Side-chain preferences of a minibinder against a PilZ domain protein

The starting design was an 84-residue minibinder that laid its first helix and neighbouring strands against a largely β-sheet surface of a PilZ domain-containing protein from Nitrospirota.

Starting design: MKFRKGSGPGSRRYFFDPELGEFTDYALPVRIRDKKKALRYLQEIVQRLFEKYDDLDIEAAARKVRRNGKLEMVYEFRIFALEQ

Target: MRHLHCPTCGTPFVRVTAQEGTMERLLNRVNVFPFRCQLCTARFHAFWTGSPNGTQAVDRRQYKRLPTSLRAQLLADNAVRTNNRVTDISMAGCTLEGATALPRGTFLELRITPVSDEEEIKVDTAMICSLRPDSTGVRFLEFHANEKQRLSRLVLSLLVGQSVHPNPYS

Folding the sequences together gives this model.
Amino acid sequence: MRHLHCPTCGTPFVRVTAQEGTMERLLNRVNVFPFRCQLCTARFHAFWTGSPNGTQAVDRRQYKRLPTSLRAQLLADNAVRTNNRVTDISMAGCTLEGATALPRGTFLELRITPVSDEEEIKVDTAMICSLRPDSTGVRFLEFHANEKQRLSRLVLSLLVGQSVHPNPYS
Amino acid sequence: MKFRKGSGPGSRRYFFDPELGEFTDYALPVRIRDKKKALRYLQEIVQRLFEKYDDLDIEAAARKVRRNGKLEMVYEFRIFALEQ
Repeated sequence: MRHLHCPTCGTPFVRVTAQEGTMERLLNRVNVFPFRCQLCTARFHAFWTGSPNGTQAVDRRQYKRLPTSLRAQLLADNAVRTNNRVTDISMAGCTLEGATALPRGTFLELRITPVSDEEEIKVDTAMICSLRPDSTGVRFLEFHANEKQRLSRLVLSLLVGQSVHPNPYS
Repeated sequence: MKFRKGSGPGSRRYFFDPELGEFTDYALPVRIRDKKKALRYLQEIVQRLFEKYDDLDIEAAARKVRRNGKLEMVYEFRIFALEQ
């Protein structure tokens, strides 16, 4: 089998994801698995014969987190504006270095500065999803299509620069 | 506890999956013009779910649906919760 490609955007950067519901478990019996495109975020079903060791339940993350070192600003109506280093990122979210006083489920605006680009990528709505002493997990909920496209170009550059060959299991 | 069809405004489905935990699907009745309301409602649901669960996965989508010959934007959220 050649590389599996996203049917929406054509990229080979796709990742098998956990099966949801009875229909997808039945589809597993005929080697049809759910996948998540790492760039356009589409979820699709495809035939695939390289399903090792029942890994559907091993990793619940639909997106591979890519190591990076970027700057990001957190903006909220009544919260302190902060500037944090981004230690990893995907199309679905990122990890910020440092703790936050904001509780999980807090919605805020996030602005990410690419290393070589002066114009910020604007995430209109992001959510605090995990709290650790040394880091804060953030999930992206909404941005304009142009901002999403700008983020996808950044994520693509990280995927190419850190990985040589697409593999839906890695 | 399982719910197979929606109740009240919009549609909700609750599923329990031993491998993935409790599934909660929310289809908000808010139209495109009320995006701030849709996000506020989602935030209230998520904050309550974080009181019960340590890990949530959220898929958010805005879709055009035809209703009485008119296209309307509907915000849908699929929320996946894991029991501890």

All structures and effects on binding described here came from computation, and none from experiment.

Along the binder's helix, L39, L42 and Q43 covered target F107, V46 and F50 met target M127, and K35 paired with target E142. From a binder strand, I58 reached target M127 and L141, flanked by salt bridges from D57 to target R139 and from E59 to target R36. Each variant was compared with its parent, the best design at that point, and all mutations were in the binder.

1. With Y26E, predicted binding went up sharply. The loop tyrosine had made no lasting contact, whereas the glutamate hydrogen-bonded to target T22, including its backbone. A carboxylate is a good acceptor for backbone amides and hydroxyls, so it plausibly anchored the loop. The binder also shifted, bringing its P9 against target V16, P52 and Y169. This variant became the parent.

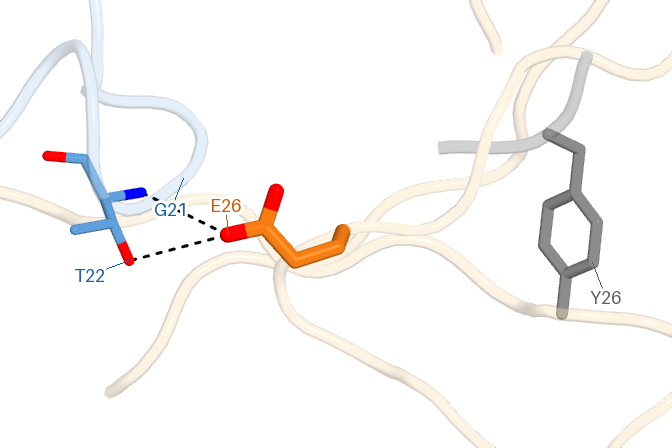
Y26E near target G21 and T22, with the old binder overlaid on the new pose, the old side chain gray, the new one orange and target residues blue. These views use one predicted model apiece and draw its polar contacts as dashes; the text follows the consensus of the predictions, so the two can differ.

2. R13D/F50E probably made no difference to modelled binding. At position 13, aspartate kept the contact with target A18 and lost the links to Q19 and E20, but also removed a positive charge from beside target R36 and R43. E50 exchanged the phenylalanine's broad contact for a salt bridge with target R104. The pose moved, and gains may have offset losses. The parent was retained.

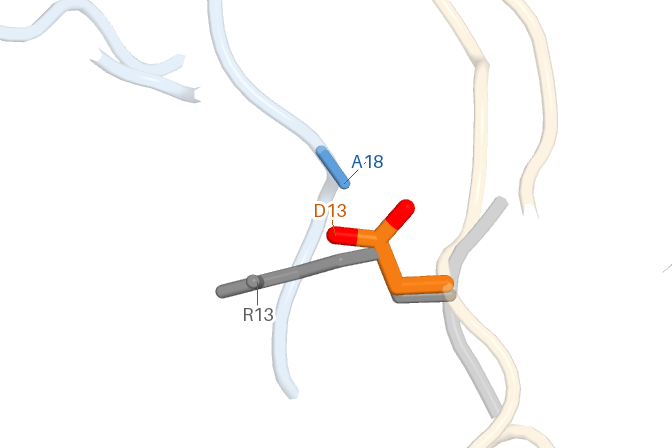
R13D beside target A18, with the old binder overlaid on the new pose.

3. The binder with R12V/I58Q was expected to bind far less avidly than the parent. V12 lost the arginine's contact with target R25. Q58 lay against target R139 and L141 but no longer reached M127, and the binder shifted, losing its P9 contacts. A polar amide may suit that hydrophobic patch poorly, though the effects of the two mutations could not be separated. Neither was kept.

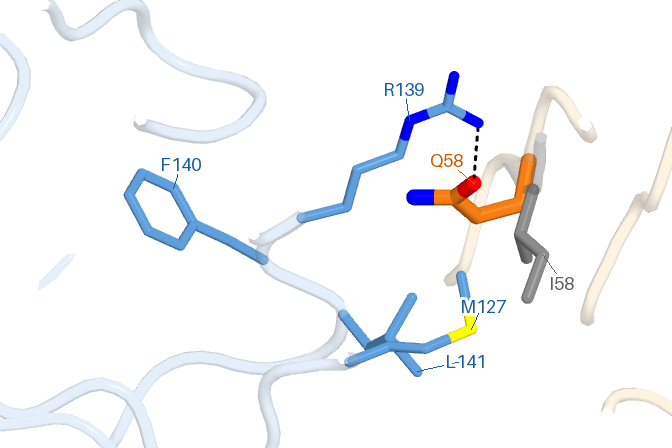
I58Q among target M127, R139, F140 and L141.

4. With F50W/D54M, computed binding stayed put. Tryptophan covered the same target residues as phenylalanine (R104, G105, M127 and C129), though without the backbone hydrogen bond to R104. Methionine only grazed that arginine, where the loop aspartate had made a salt bridge and a backbone hydrogen bond. A new hydrogen bond from binder Q47 to the R104 backbone may have compensated. The parent stood.

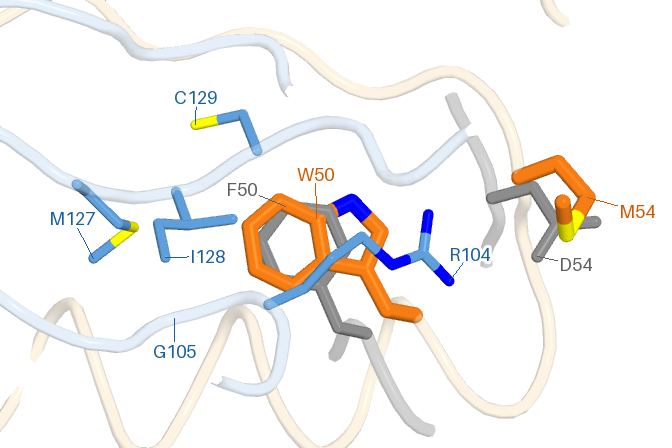
F50W/D54M with target R104, G105, M127, I128 and C129.

5. Q84N probably impaired binding, according to the prediction. The C-terminal glutamine had no stable partner, and asparagine merely brushed target R60. Elsewhere, binder S11 and R13 lost their backbone pairing with target Q19, and binder P9 left target Y169. Those losses may have mattered, but the local contacts did not explain them. The mutation was dropped.

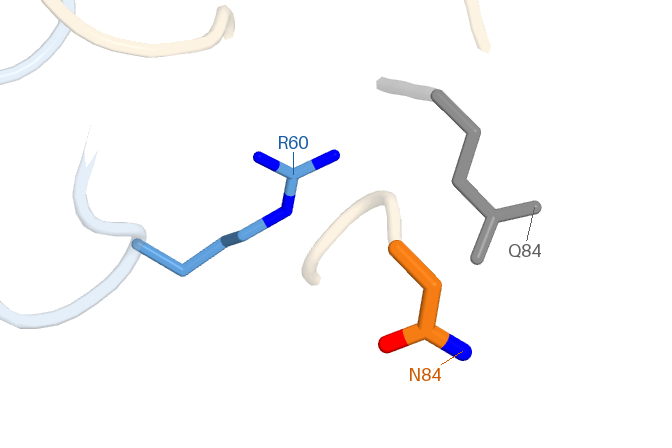
Q84N near target R60, with the old binder overlaid on the new pose.

6. The D25Q/D57E variant was predicted to bind much less avidly than the parent. Two salt bridges disappeared, from D25 in a loop to target R25 and from D57 in a strand to target R139. Q25 found no regular partner, and E57 only skimmed target R60, Q62 and R139. Since glutamate preserves the charge, its extra length may have spoiled the pairing. Both mutations were discarded.

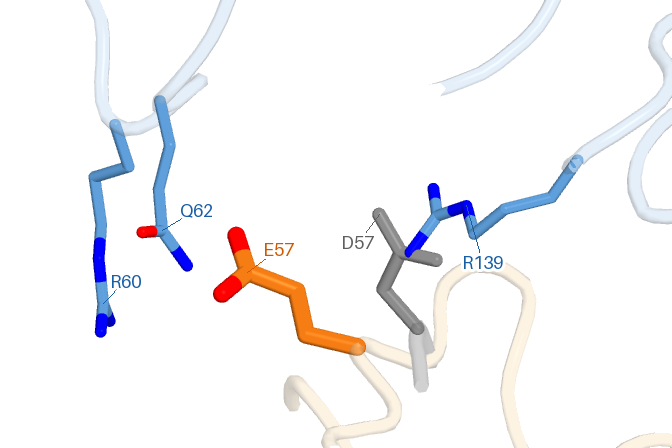
D57E with target R60, Q62 and R139.

7. With A60Y, modelled binding went up. The alanine, on the same strand as I58, had scarcely reached target L141, whereas tyrosine rested against both L141 and E142. The larger ring presumably covered surface that a methyl group could not, outweighing a lost hydrogen bond between binder E59 and target Q62. A60Y joined Y26E in the parent.

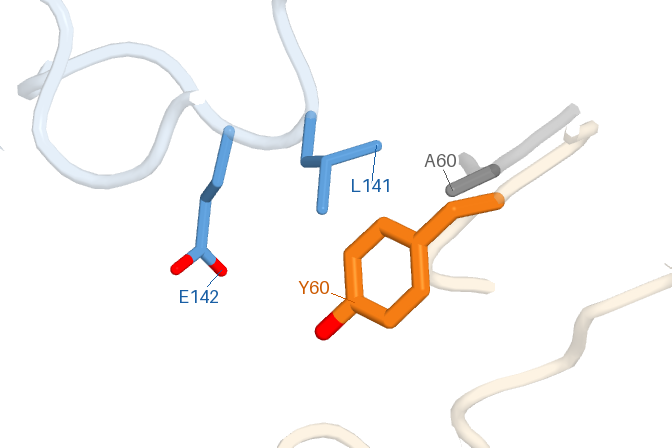
A60Y beside target L141 and E142.

8. D54Y made no apparent difference to predicted binding. The aspartate's salt bridge with target R104 gave way to a tyrosine lying against that arginine, along with a backbone hydrogen bond to it. Arginine can partner either a carboxylate or an aromatic ring, and here the two seemed about equivalent. The parent kept D54.

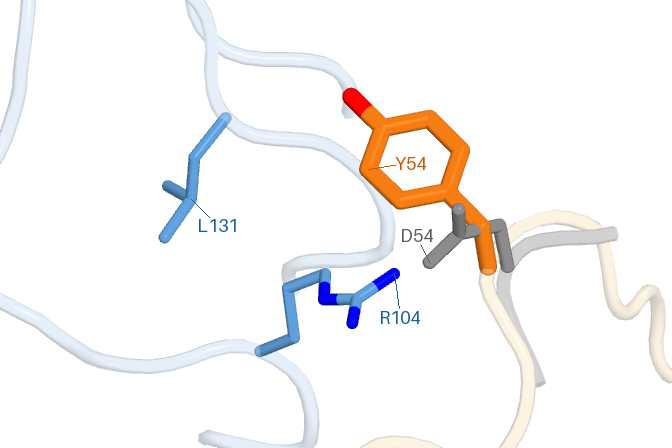
D54Y with target R104 and L131.

9. The binder with L42V/Q43R was expected to bind less avidly than the parent. Both helix positions still touched target F107, but the glutamine's hydrogen bond to the backbone of target G105 was gone, and binder F50 lost contact with target M127. Either the smaller valine or the missing amide could have loosened the helix's fit. Neither was carried forward.

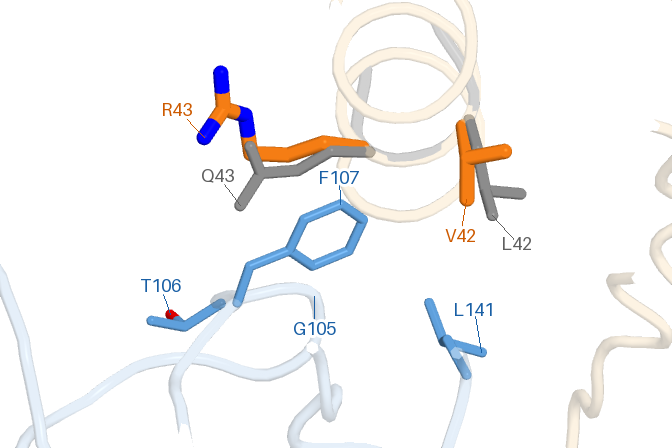
L42V/Q43R with target G105, T106, F107 and L141.

10. With R12Q, computed binding held level. The loop arginine had lain against target R25 despite their like charges. Glutamine kept that contact, removed the repulsion and hydrogen-bonded to target Q19 and R25. The added bonds brought no clear benefit, perhaps because they only replaced bonds to water. The parent was unchanged.

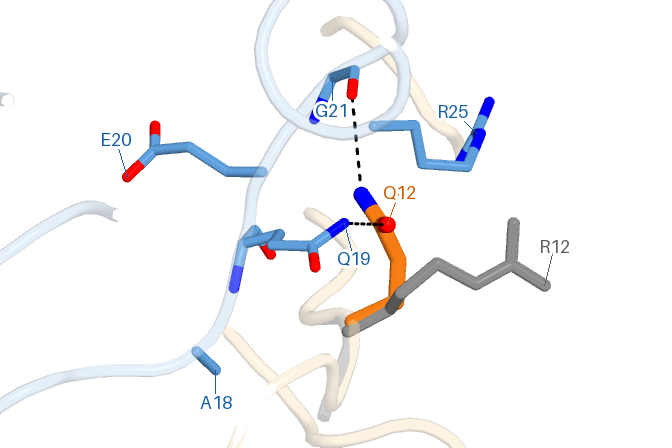
R12Q among target A18, Q19, E20, G21 and R25.

11. R12E probably weakened binding in the model. Glutamate turned the like-charge contact with target R25 into a salt bridge, so the local chemistry did not account for the result. Binder E59 now sat close to the similarly charged target E20, which may have contributed. R12 stayed.

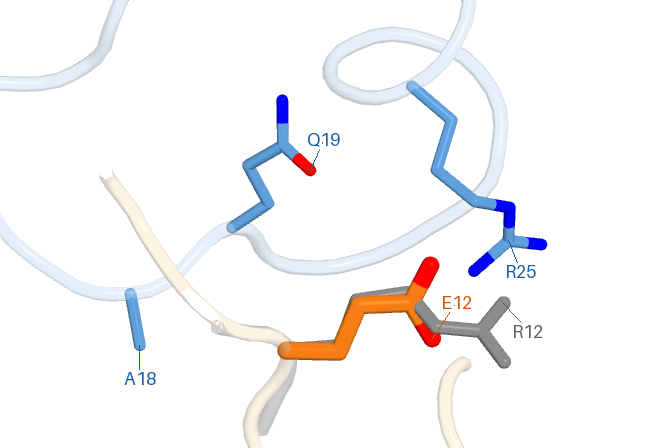
R12E with target A18, Q19 and R25.

12. The L28E/K35R variant was predicted to bind more avidly than the parent. Loop position 28 had no persistent target contact before or after. On the helix, R35 preserved the lysine's salt bridge with target E142, lay against that residue and added a hydrogen bond to target T125. Binder Y60 and E59 also gained hydrogen bonds, to target E142 and Q62 respectively. A guanidinium group's ability to engage several partners offers an explanation, although K35R was not tested alone. Both mutations entered the parent.

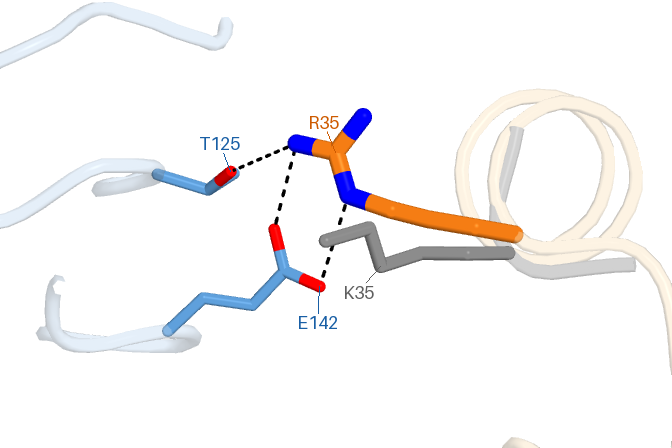
K35R with target T125 and E142.

13. With I58M, modelled binding stayed where it was. Isoleucine had touched target M127 and R139 in this parent, while methionine touched M127 and L141 and made a backbone hydrogen bond to R139. Binder P9 gained contacts and F50 lost some. The site appeared to accept another hydrophobic side chain of similar size, but I58 was retained.

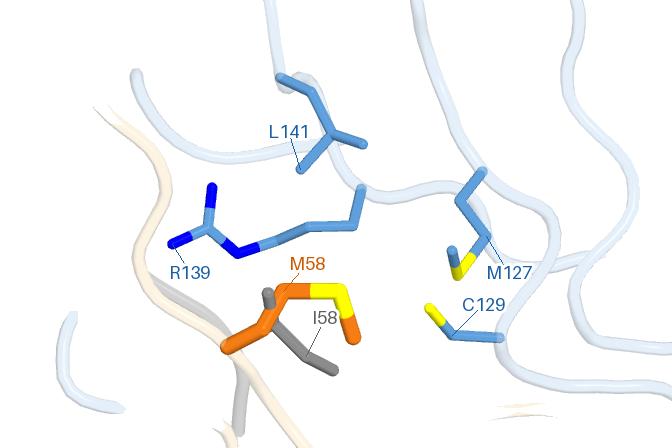
I58M among target M127, C129, R139 and L141.

14. G6S probably had no effect on predicted binding. Neither glycine nor serine engaged the target consistently from this loop position, so the added hydroxyl presumably had nothing to contribute. The mutation was not kept.

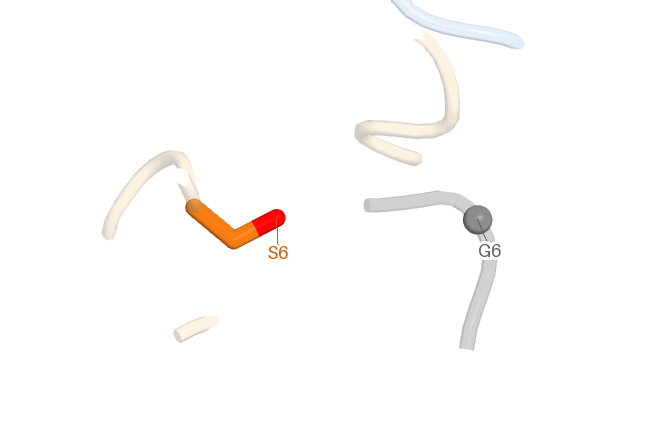
G6S, with the old binder overlaid on the new pose and no target residue near enough to draw.

15. The binder with D25K/F50W was expected to bind about as avidly as the parent. K25 replaced the salt bridge to target R25 with a like-charge approach, while W50 reproduced the phenylalanine's contacts. New contacts from binder L42 to target M127 and from binder Q47 to target R104 may have offset any cost. This tolerance at position 25 suggested, without proving it, that D57E had been the more damaging mutation in variant 6. The parent remained.

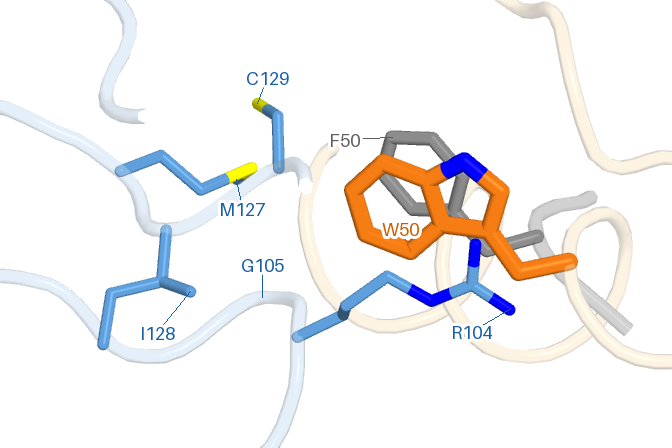
F50W with target R104, G105, M127, I128 and C129.

The best design overall was variant 12, carrying Y26E/L28E/K35R/A60Y. Its interface was modelled with confidence, and it was predicted to bind far better than the starting design.

Final design: MKFRKGSGPGSRRYFFDPELGEFTDEAEPVRIRDRKKALRYLQEIVQRLFEKYDDLDIEYAARKVRRNGKLEMVYEFRIFALEQ

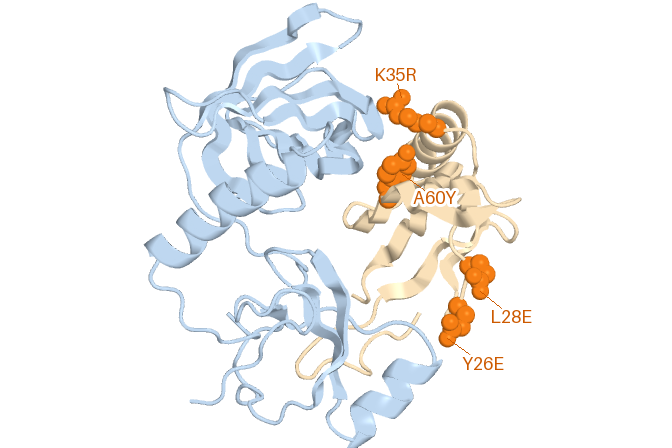
The final complex, with the target pale blue, the binder pale orange and side chains that differ from the start as orange spheres.

Against this target, the predictions favored a hydrophobic centre with well-placed polar contacts around it. Binder L39, L42, V46, F50 and I58 covered the surface around target F107 and M127, with Q43 bonded to the target backbone. Position 58 accepted isoleucine or methionine. Around this centre, the preferred residues were glutamate at 26 for target T22, tyrosine at 60 for target L141 and E142 and, on the evidence of paired mutations, arginine at 35 for target T125 and E142 and the short aspartate at 57 for target R139.

Binder positions 6 and 54 tolerated the changes tried, as did 13 and 50 in combination with other mutations. The predictions argued against the pairs that made position 58 polar, lengthened D57 or altered L42 and Q43, and also against glutamate at 12 and asparagine at 84. An added salt bridge or hydrogen bond was not in itself enough to improve predicted binding.